Side-chain replacements in an antibody Fv against a RelE/ParE family toxin

The target is a type II toxin-antitoxin system RelE/ParE family toxin from Bacillota.

Target sequence: MKSKSSKDARIQYNQILFYIDLLAKNGTNLPVNITKHLEEDIWELRPGNNRVFYFYYDESQYVLLHHFRKKSQKTPNREIARAKAERDDYIRQKEAEQ

Starting Fv, numbered sequentially along each chain: VH: EVQLVQSGAEVKKPGASVKVSCKASGYTFTNYAIYWVRQAPGQGLEWIGEIKPQNGETNFNEKFKSRATLTVDTSTSTAYLELSSLRSEDTAVYYCARQSYRSYWGQGTLVTVSS VL: DIQMTQSPSSLSASVGDRVTITCKASQNIGNDLAWFQQKPGKAPKGLIYSATLLQSGVPSRFSGSGSGTDFTLTISSLQPEDFATYYCQQLYSNEKTFGQGTKVEIK

Backbone model:
């Protein structure tokens, strides 16, 4: 029981890391089952049943925002709205440092 | 340098179709949606629809959904708007734009529909 | 779809005036609102995204405020290059509608 739960968490963690590495190496030139454009500049990585939101900043880097475990085929609008808020916070902070 | 360069002006008769091109450069074309906006003479901006170049998914203003077709050619980094069954009220400047926290717009394409 | 109503439709102002333009959404759109400037014969130019955040290179005399349904674009001290038409756009729904525009003219 405990080892199955810990093993499942480790498998999900490793899947997330692997998809992050694919994004770093290939950009968005990946199949839709790996990454998908959602709206505006918000994207998702799709490791198993997890979703990792990101956007492309300053034509130079992919910025990871947050992740969640989906319960349905459609990404909830609340998660997309949260991703947009996190992107905005990142951009505001980056432009203040300059 | 991000640029969106549109095809030249068109003159069409009612009932015809028009296809406007929008060639992107200076960025990774598949990273951003392209949206289309029109502006009739002396009028405001009217959103037509958008396309995601990664997978071809589209969203439309309901007003245009039955007559507008959006496509992309990722090999040439070009987006297309096709509008069919043209009417005189479709006379407008048509713009493409890149949808992101930084907006970039094409120069516009005048489409004139007259008998 | 979401209707966006700008006020006023036009206004006359002098260089140095404080100008305020409002945009009202027919339903709550959170912060998913952008502001654009358009001069005659030119494509629109982005000013504000996410209701309050300046686009890169936009002068600090421009500011955006509001959330939910009521939004404001303010020009703190109008300059000669600011005479233009201004549009809001909601980005909350799949149909990303514009307001009808506000023309700012020389008094």
């Amino acid at each position: 029981m405990k080892s199955k739960s810990s093993k499942d968490a480790r498998i999900q963690y490793n899947q997330i890391l692997f998809y992050i590495d694919l994004l770093a190496k290939n950009g968005t030139n990946l199949p839709v089952n790996i990454t998908k454009h959602l709206e505006e500049d918000i994207w998702e990585l799709r490791p198993g049943n997890n979703r990792v939101f990101y956007f492309y900043y300053d034509e130079s880097q992919y910025v990871l925002l947050h992740h969640f475990r989906k319960k349905s085929q459609k990404t909830p609008n609340r998660e997309i709205a949260r991703a947009k808020a996190e992107r905005d916070d990142y951009i505001r902070q980056k432009e203040a440092e300059q | 340098e991000v640029q969106l360069v549109q095809s030249g002006a068109e003159v069409k008769k009612p009932g015809a179709s028009v296809k406007v091109s929008c060639k992107a450069s200076g960025y990774t074309f598949t990273n951003y949606a392209i949206y289309w906006v029109r502006q009739a003479p002396g009028q405001g901006l009217e959103w037509i629809g958008e396309i995601k170049p990664q997978n071809g998914e589209t969203n439309f203003n309901e007003k245009f959904k039955s007559r507008a077709t959006l496509t992309v050619d990722t090999s040439t980094s070009t987006a297309y708007l096709e509008l069919s069954s043209l009417r005189s009220e479709d006379t407008a400047v048509y713009y493409c734009a890149r949808q992101s926290y930084r907006s970039y717009w094409g120069q516009g394409t005048l489409v004139t529909v007259s008998s | 779809d979401i209707q966006m109503t700008q006020s006023p439709s036009s206004l006359s102002a002098s260089v140095g005036d404080r100008v305020t333009i409002t945009c009202k959404a027919s339903q709550n759109i959170g912060n998913d609102l952008a502001w654009f400037q358009q001069k005659p014969g030119k494509a629109p130019k982005g000013l504000i995204y996410s209701a309050t955040l300046l686009q890169s290179g936009v002068p600090s005399r421009f500011s955006g405020s509001g959330s939910g349904t009521d939004f404001t674009l303010t020009i703190s001290s109008l300059q000669p290059e600011d005479f233009a038409t201004y549009y809001c756009q909601q980005l909350y729904s799949n149909e990303k509608t514009f307001g009808q525009g506000t023309k700012v003219e020389i008094k």

All structures and binding effects here are computed, and only experiments could confirm them.

1. The first mutant combines heavy-chain Tyr101→Phe with light-chain Asn31→Ser, Asp32→Lys and Leu91→Tyr, and the modelled interface deteriorates sharply. No reliable pose emerges. In the starting Fv, our template, heavy-chain Tyr101 hydrogen-bonds to the backbone of target Asp58, and light-chain Asp32 pairs with target Lys84. Removing the hydroxyl and reversing the charge could both hurt, but the four replacements cannot be separated.

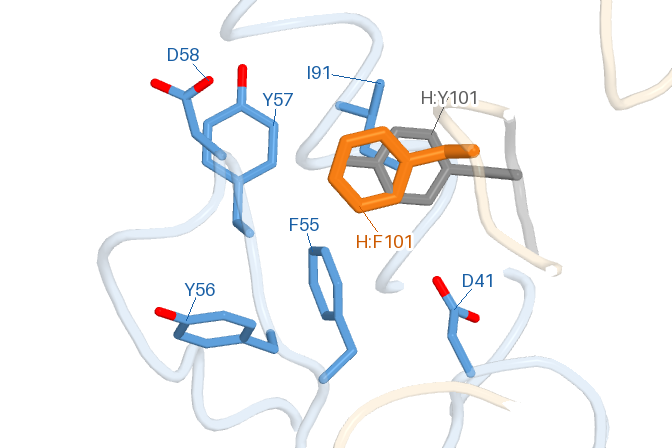
Heavy-chain Tyr101→Phe, with the old side chain gray, the new one orange, and target residues including Asp41, Tyr57 and Asp58 blue. Dashes in these pictures mark polar contacts in a single prediction; the description keeps to bonds found in a majority of the models.

2. Heavy-chain Gln54→Asn is computed to be neutral. The shorter amide still rests on target Trp43 but loses the hydrogen bonds to the backbone of target Thr35 and His37. The salt bridge from heavy-chain Glu57 to target Lys36 also goes, while heavy-chain Ala33 gains contact with target Glu40. The template stays.

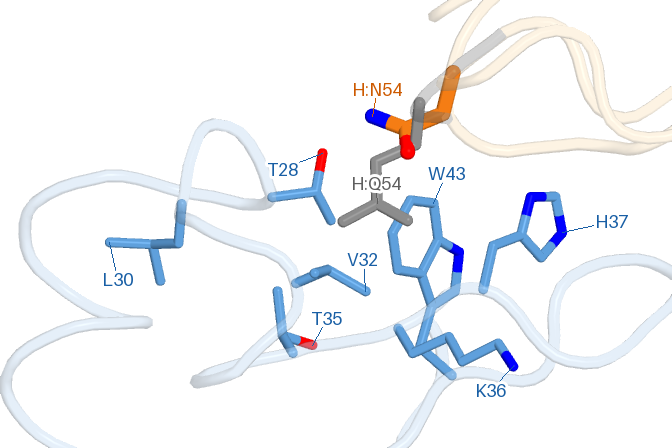
Heavy-chain Gln54→Asn beside target Thr35, His37 and Trp43.

3. Heavy-chain Gln54→Met and Ser100→Gly leave the modelled interface about as good as before, and neither is kept. Methionine trades glutamine's hydrogen bonds for packing against target Thr28 and Trp43, while glycine gives up most of serine's contact with target Asp41. Again, the hydrogen bonds from position 54 appear dispensable.

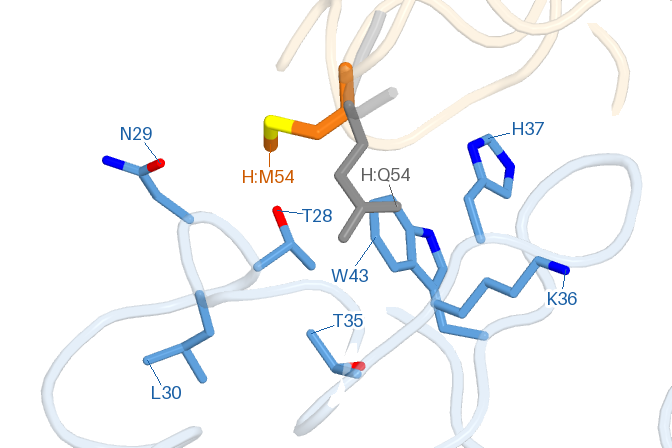
Heavy-chain Gln54→Met with target Thr28, His37 and Trp43.

4. Heavy-chain Tyr32→Trp, Ala33→Tyr and Arg102→Phe, together with light-chain Leu91→Gln, are computed to be strongly unfavorable. The Fv cannot be placed with confidence. In the template, heavy-chain Tyr32 hydrogen-bonds to target Glu59 and heavy-chain Arg102 pairs with target Asp58. Losing these partners for the acids while enlarging CDR-H1 is a plausible cause.

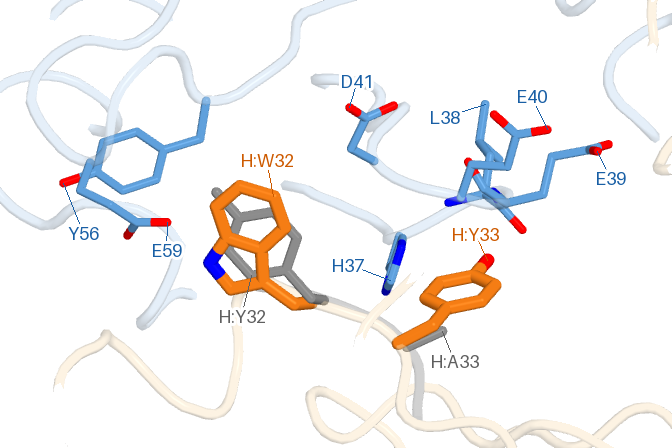
Heavy-chain Tyr32→Trp and Ala33→Tyr, laid onto the template's pose near target His37, Glu40 and Glu59.

5. With heavy-chain Tyr27→Glu, Lys52→Arg and Tyr101→Met plus light-chain Asp32→Tyr, the modelled interface deteriorates severely. There is no dependable pose to read. Heavy-chain Glu27 could bring a like charge near target Glu59, and the other replacements alter residues that contact target His37, Tyr57 and Lys84, so the cause stays open.

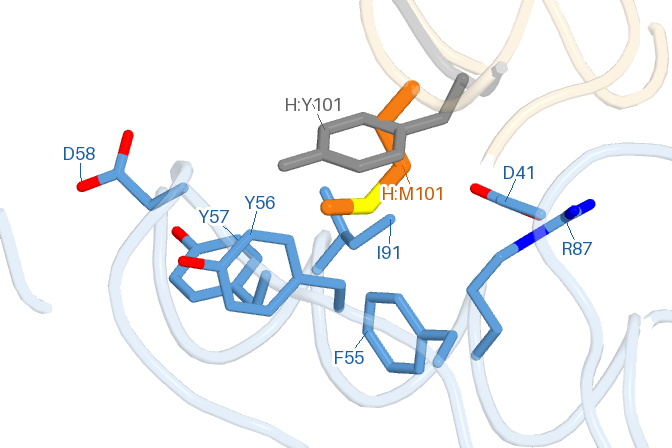
Heavy-chain Tyr101→Met, superimposed on the template's pose among target Phe55, Tyr57 and Ile91.

6. Heavy-chain Gln99→Lys with Tyr101→Ile makes little computed difference, so the template stands. Lysine only grazes target Glu40, where glutamine packed, and forms no salt bridge. Isoleucine loses tyrosine's hydrogen bonds and aromatic neighbors but lies against target Arg87 and Ile91. In this pairing at least, a branched hydrophobe can stand in for the ring.

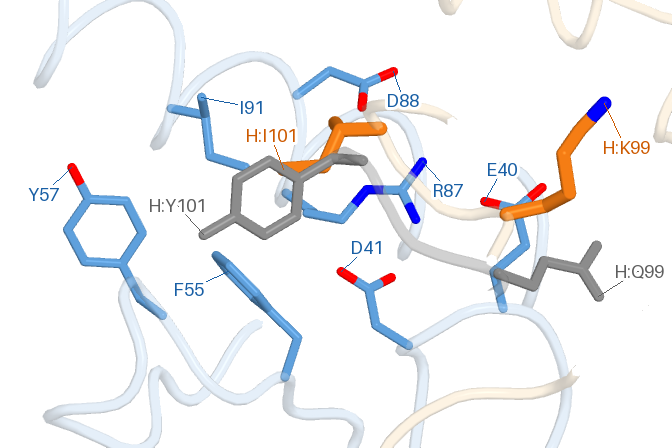
Heavy-chain Tyr101→Ile and Gln99→Lys with target Glu40, Arg87 and Ile91.

7. After light-chain Asp32→Glu, the modelled interface holds level. The longer acid keeps the salt bridge to target Lys84 and sits near target Glu39 instead of Glu40, apparently exchanging one repulsion for another. Aspartate stays in the template.

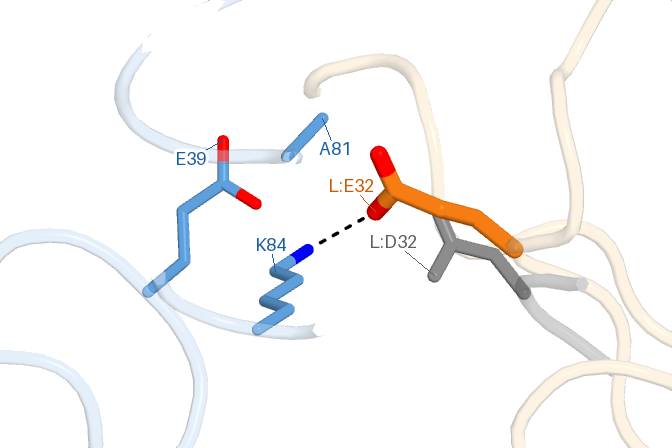
Light-chain Asp32→Glu near target Glu39, Ala81 and Lys84.

8. Pairing heavy-chain Tyr101→Phe with light-chain Asp32→Arg is computed to be highly unfavorable. As in the first mutant, the hydroxyl is gone, a positive charge replaces the partner of target Lys84, and the pose is uncertain. Either replacement, or both, could be responsible.

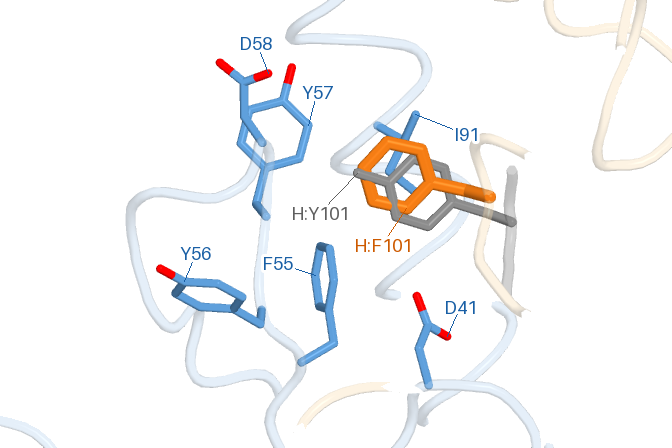
Heavy-chain Tyr101→Phe among target Phe55, Tyr57, Asp58 and Ile91.

9. With heavy-chain Ser100→Thr and light-chain Leu91→Phe, the modelled interface improves. Threonine keeps serine's contact with target Asp41, and phenylalanine lies against target Glu40, which leucine hardly reached. Hydrogen bonds also appear from light-chain Tyr49 to target Glu40 and from light-chain Thr52 to target Arg92. Fuller packing may seat the light chain better, though neither replacement is tested alone. Both enter the template.

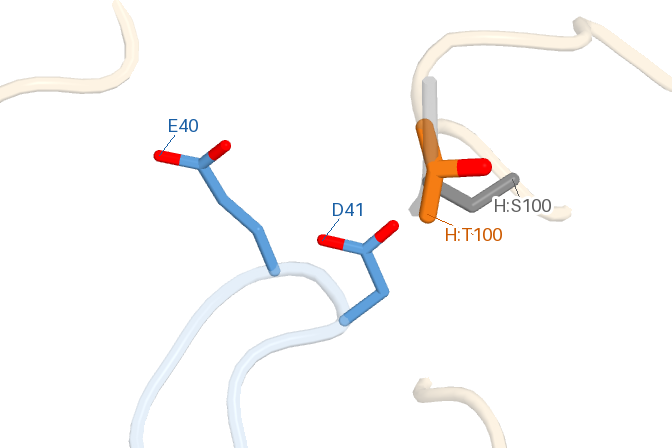
Heavy-chain Ser100→Thr beside target Glu40 and Asp41.

10. Heavy-chain Thr30→Gly is computed to be favorable and is carried forward. Both residues only brush target Thr28 and Trp43, so direct contacts do not explain the gain. Nearby, heavy-chain Thr28 now hydrogen-bonds to target Glu59 through both backbone and side chain, while heavy-chain Tyr32 stops packing against that acid. Glycine's flexibility may let the loop settle differently.

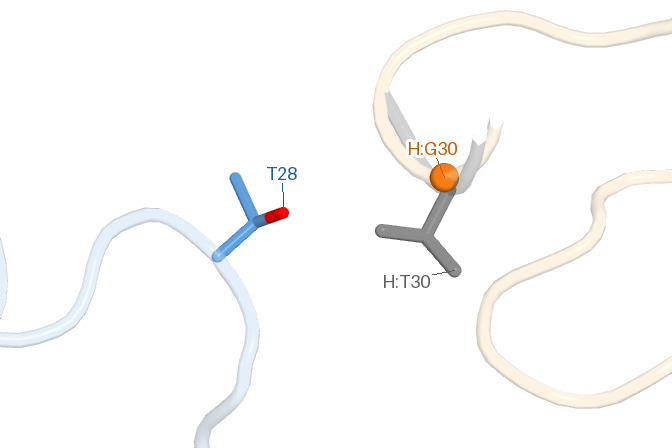
Heavy-chain Thr30→Gly next to target Thr28.

11. Light-chain Asp32→Thr makes the modelled interface deteriorate sharply. The salt bridge to target Lys84 disappears, and threonine finds no lasting contact in its place. Removing the like charge near target Glu40 seems not to compensate, which suggests that this position needs to engage the lysine.

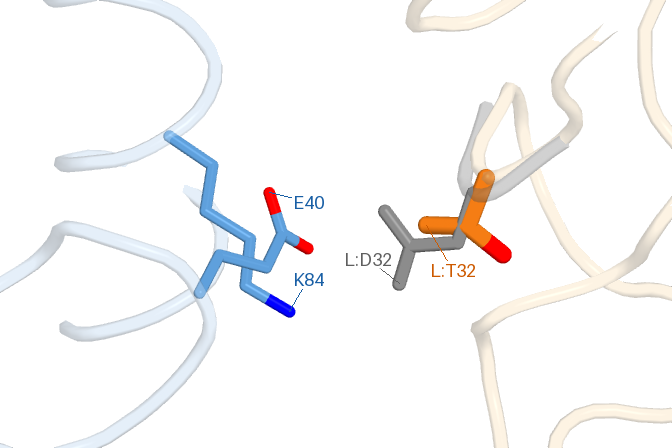
Light-chain Asp32→Thr with target Glu40 and Lys84.

12. Heavy-chain Tyr27→Arg, Asn31→Tyr, Tyr32→Arg and Tyr101→Phe are together computed to be very unfavorable. No trustworthy pose results. In the template, heavy-chain Asn31 hydrogen-bonds to target Thr28 and Tyr62, and heavy-chain Tyr32 to target Glu59 and the Tyr56 backbone. Disrupting this network may be costly, although Phe101 also recurs from two earlier unfavorable mutants.

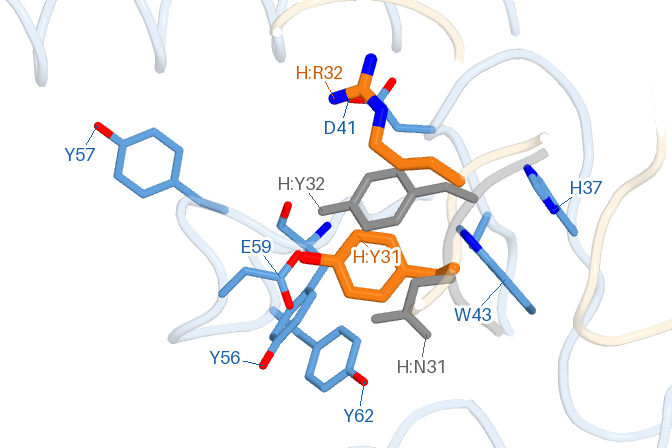
Heavy-chain Asn31→Tyr and Tyr32→Arg, laid onto the template's pose by target Tyr56, Glu59 and Tyr62.

13. Heavy-chain Asn55→Met is computed to be neutral and is not retained. Like asparagine, methionine only skims target Val32. Heavy-chain Tyr101 picks up contact with target Phe55, without evident benefit.

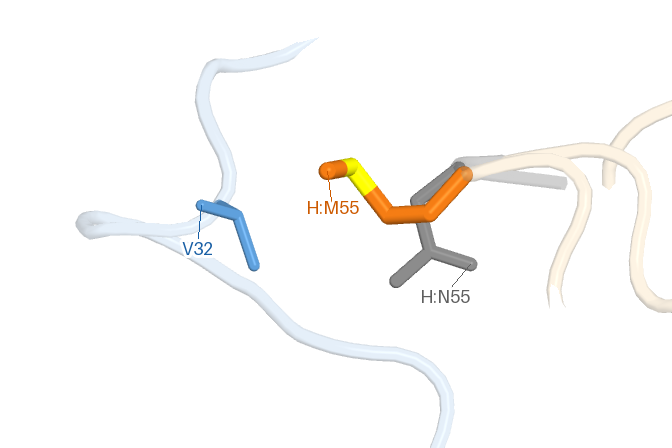
Heavy-chain Asn55→Met near target Val32.

14. Heavy-chain Ala33→Pro and Asn55→Met come with light-chain Asp32→Tyr and Thr52→Asp, and the modelled interface improves. Proline fits against target His37 and Glu40, where alanine made little contact, and methionine now settles on target Val32. In the light chain, Tyr32 packs against target Lys84 in place of the salt bridge, perhaps preserving a needed contact without a charge beside Glu40. Light-chain Asp52 turns a hydrogen bond with target Arg92 into a salt bridge. All four join the template, but none can take sole credit: Met55 alone is neutral, and light-chain Tyr32 also occurs in the unfavorable fifth mutant.

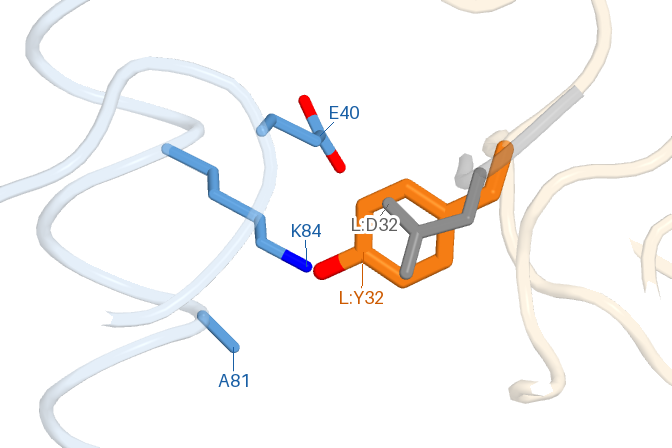
Light-chain Asp32→Tyr with target Glu40, Ala81 and Lys84.

15. On combining heavy-chain Tyr27→Phe, Tyr32→Phe and Pro33→Trp with light-chain Tyr49→Asp, the modelled interface deteriorates greatly. Without a convincing pose, the reasons must be inferred from the template. Heavy-chain Phe32 lacks the hydroxyl for target Glu59, tryptophan may crowd target His37, and light-chain Asp49 puts an acid where tyrosine hydrogen-bonds to target Glu40.

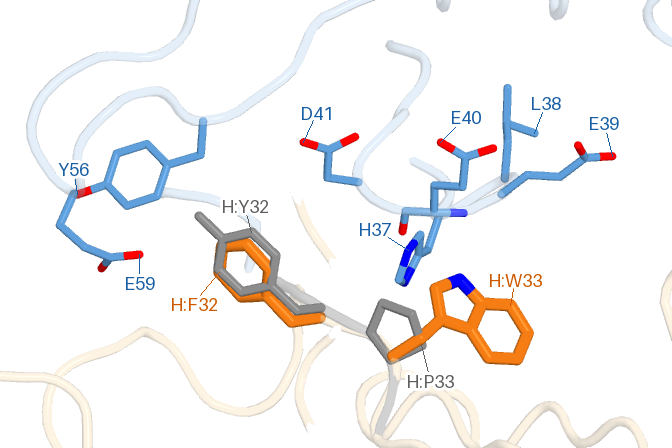
Heavy-chain Pro33→Trp and Tyr32→Phe, superimposed on the template's pose near target His37, Glu40 and Glu59.

16. Light-chain Tyr49→Arg leaves the modelled interface no better and no worse. This framework position exchanges its hydrogen bond to target Glu40 for a salt bridge, and heavy-chain Pro53 gains contact with target His37 and Trp43. The cost of desolvating arginine may offset these gains. Tyrosine stays.

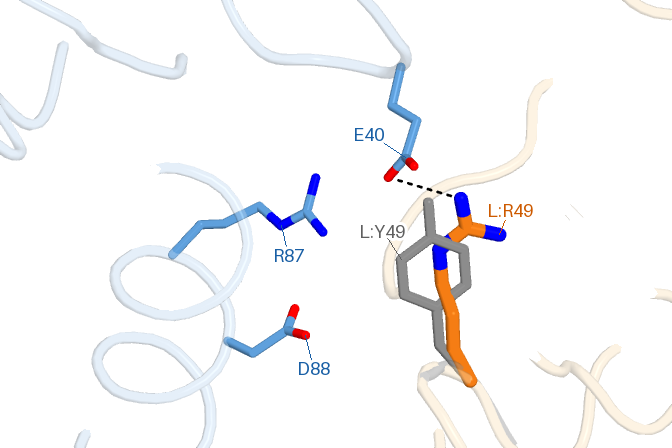
Light-chain Tyr49→Arg among target Glu40, Arg87 and Asp88.

The best design is mutant 14, whose confidently modelled interface is computed to be far more favorable than the starting one. It carries heavy-chain Thr30→Gly, Ala33→Pro, Asn55→Met and Ser100→Thr, with light-chain Asp32→Tyr, Thr52→Asp and Leu91→Phe.

Final Fv: VH: EVQLVQSGAEVKKPGASVKVSCKASGYTFGNYPIYWVRQAPGQGLEWIGEIKPQMGETNFNEKFKSRATLTVDTSTSTAYLELSSLRSEDTAVYYCARQTYRSYWGQGTLVTVSS VL: DIQMTQSPSSLSASVGDRVTITCKASQNIGNYLAWFQQKPGKAPKGLIYSADLLQSGVPSRFSGSGSGTDFTLTISSLQPEDFATYYCQQFYSNEKTFGQGTKVEIK

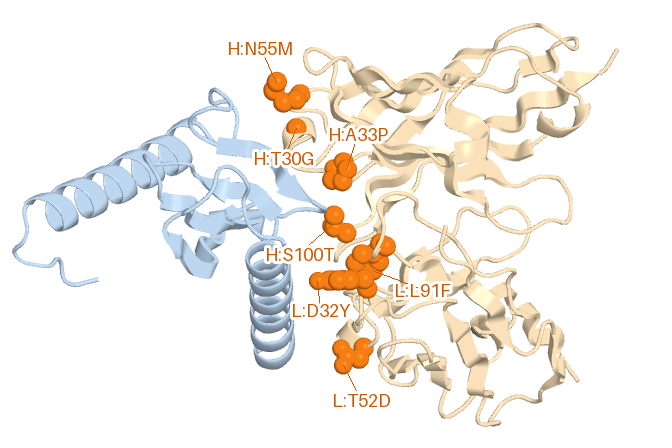
The final complex, with the target pale blue, the Fv pale orange, and side chains that differ from the start as orange spheres.

Against this target, the predictions favor heavy-chain hydrogen-bond donors and positive charges around target Asp58 and Glu59, supplied by Thr28, Tyr32, Arg98 and Arg102. They favor glycine at heavy-chain 30, beside the hydrogen-bonding Asn31. In combinations, they also favor packing around target His37, Glu40 and Asp41 from heavy-chain Pro33 and Thr100 and light-chain Phe91, and an acid at light-chain 52 facing target Arg92. Light-chain 32 appears to need a side chain that engages target Lys84, either an acid or, in the final context, tyrosine. Heavy-chain 101 suits a side chain that packs against target Ile91, with tyrosine the best supported, while heavy-chain 54 and light-chain 49 tolerate some variation. The predictions disfavor threonine at light-chain 32. Less certainly, since they occur only alongside other replacements, they also disfavor a positive charge there, phenylalanine at heavy-chain 101, large aromatics at heavy-chain 33, and replacing heavy-chain Tyr32.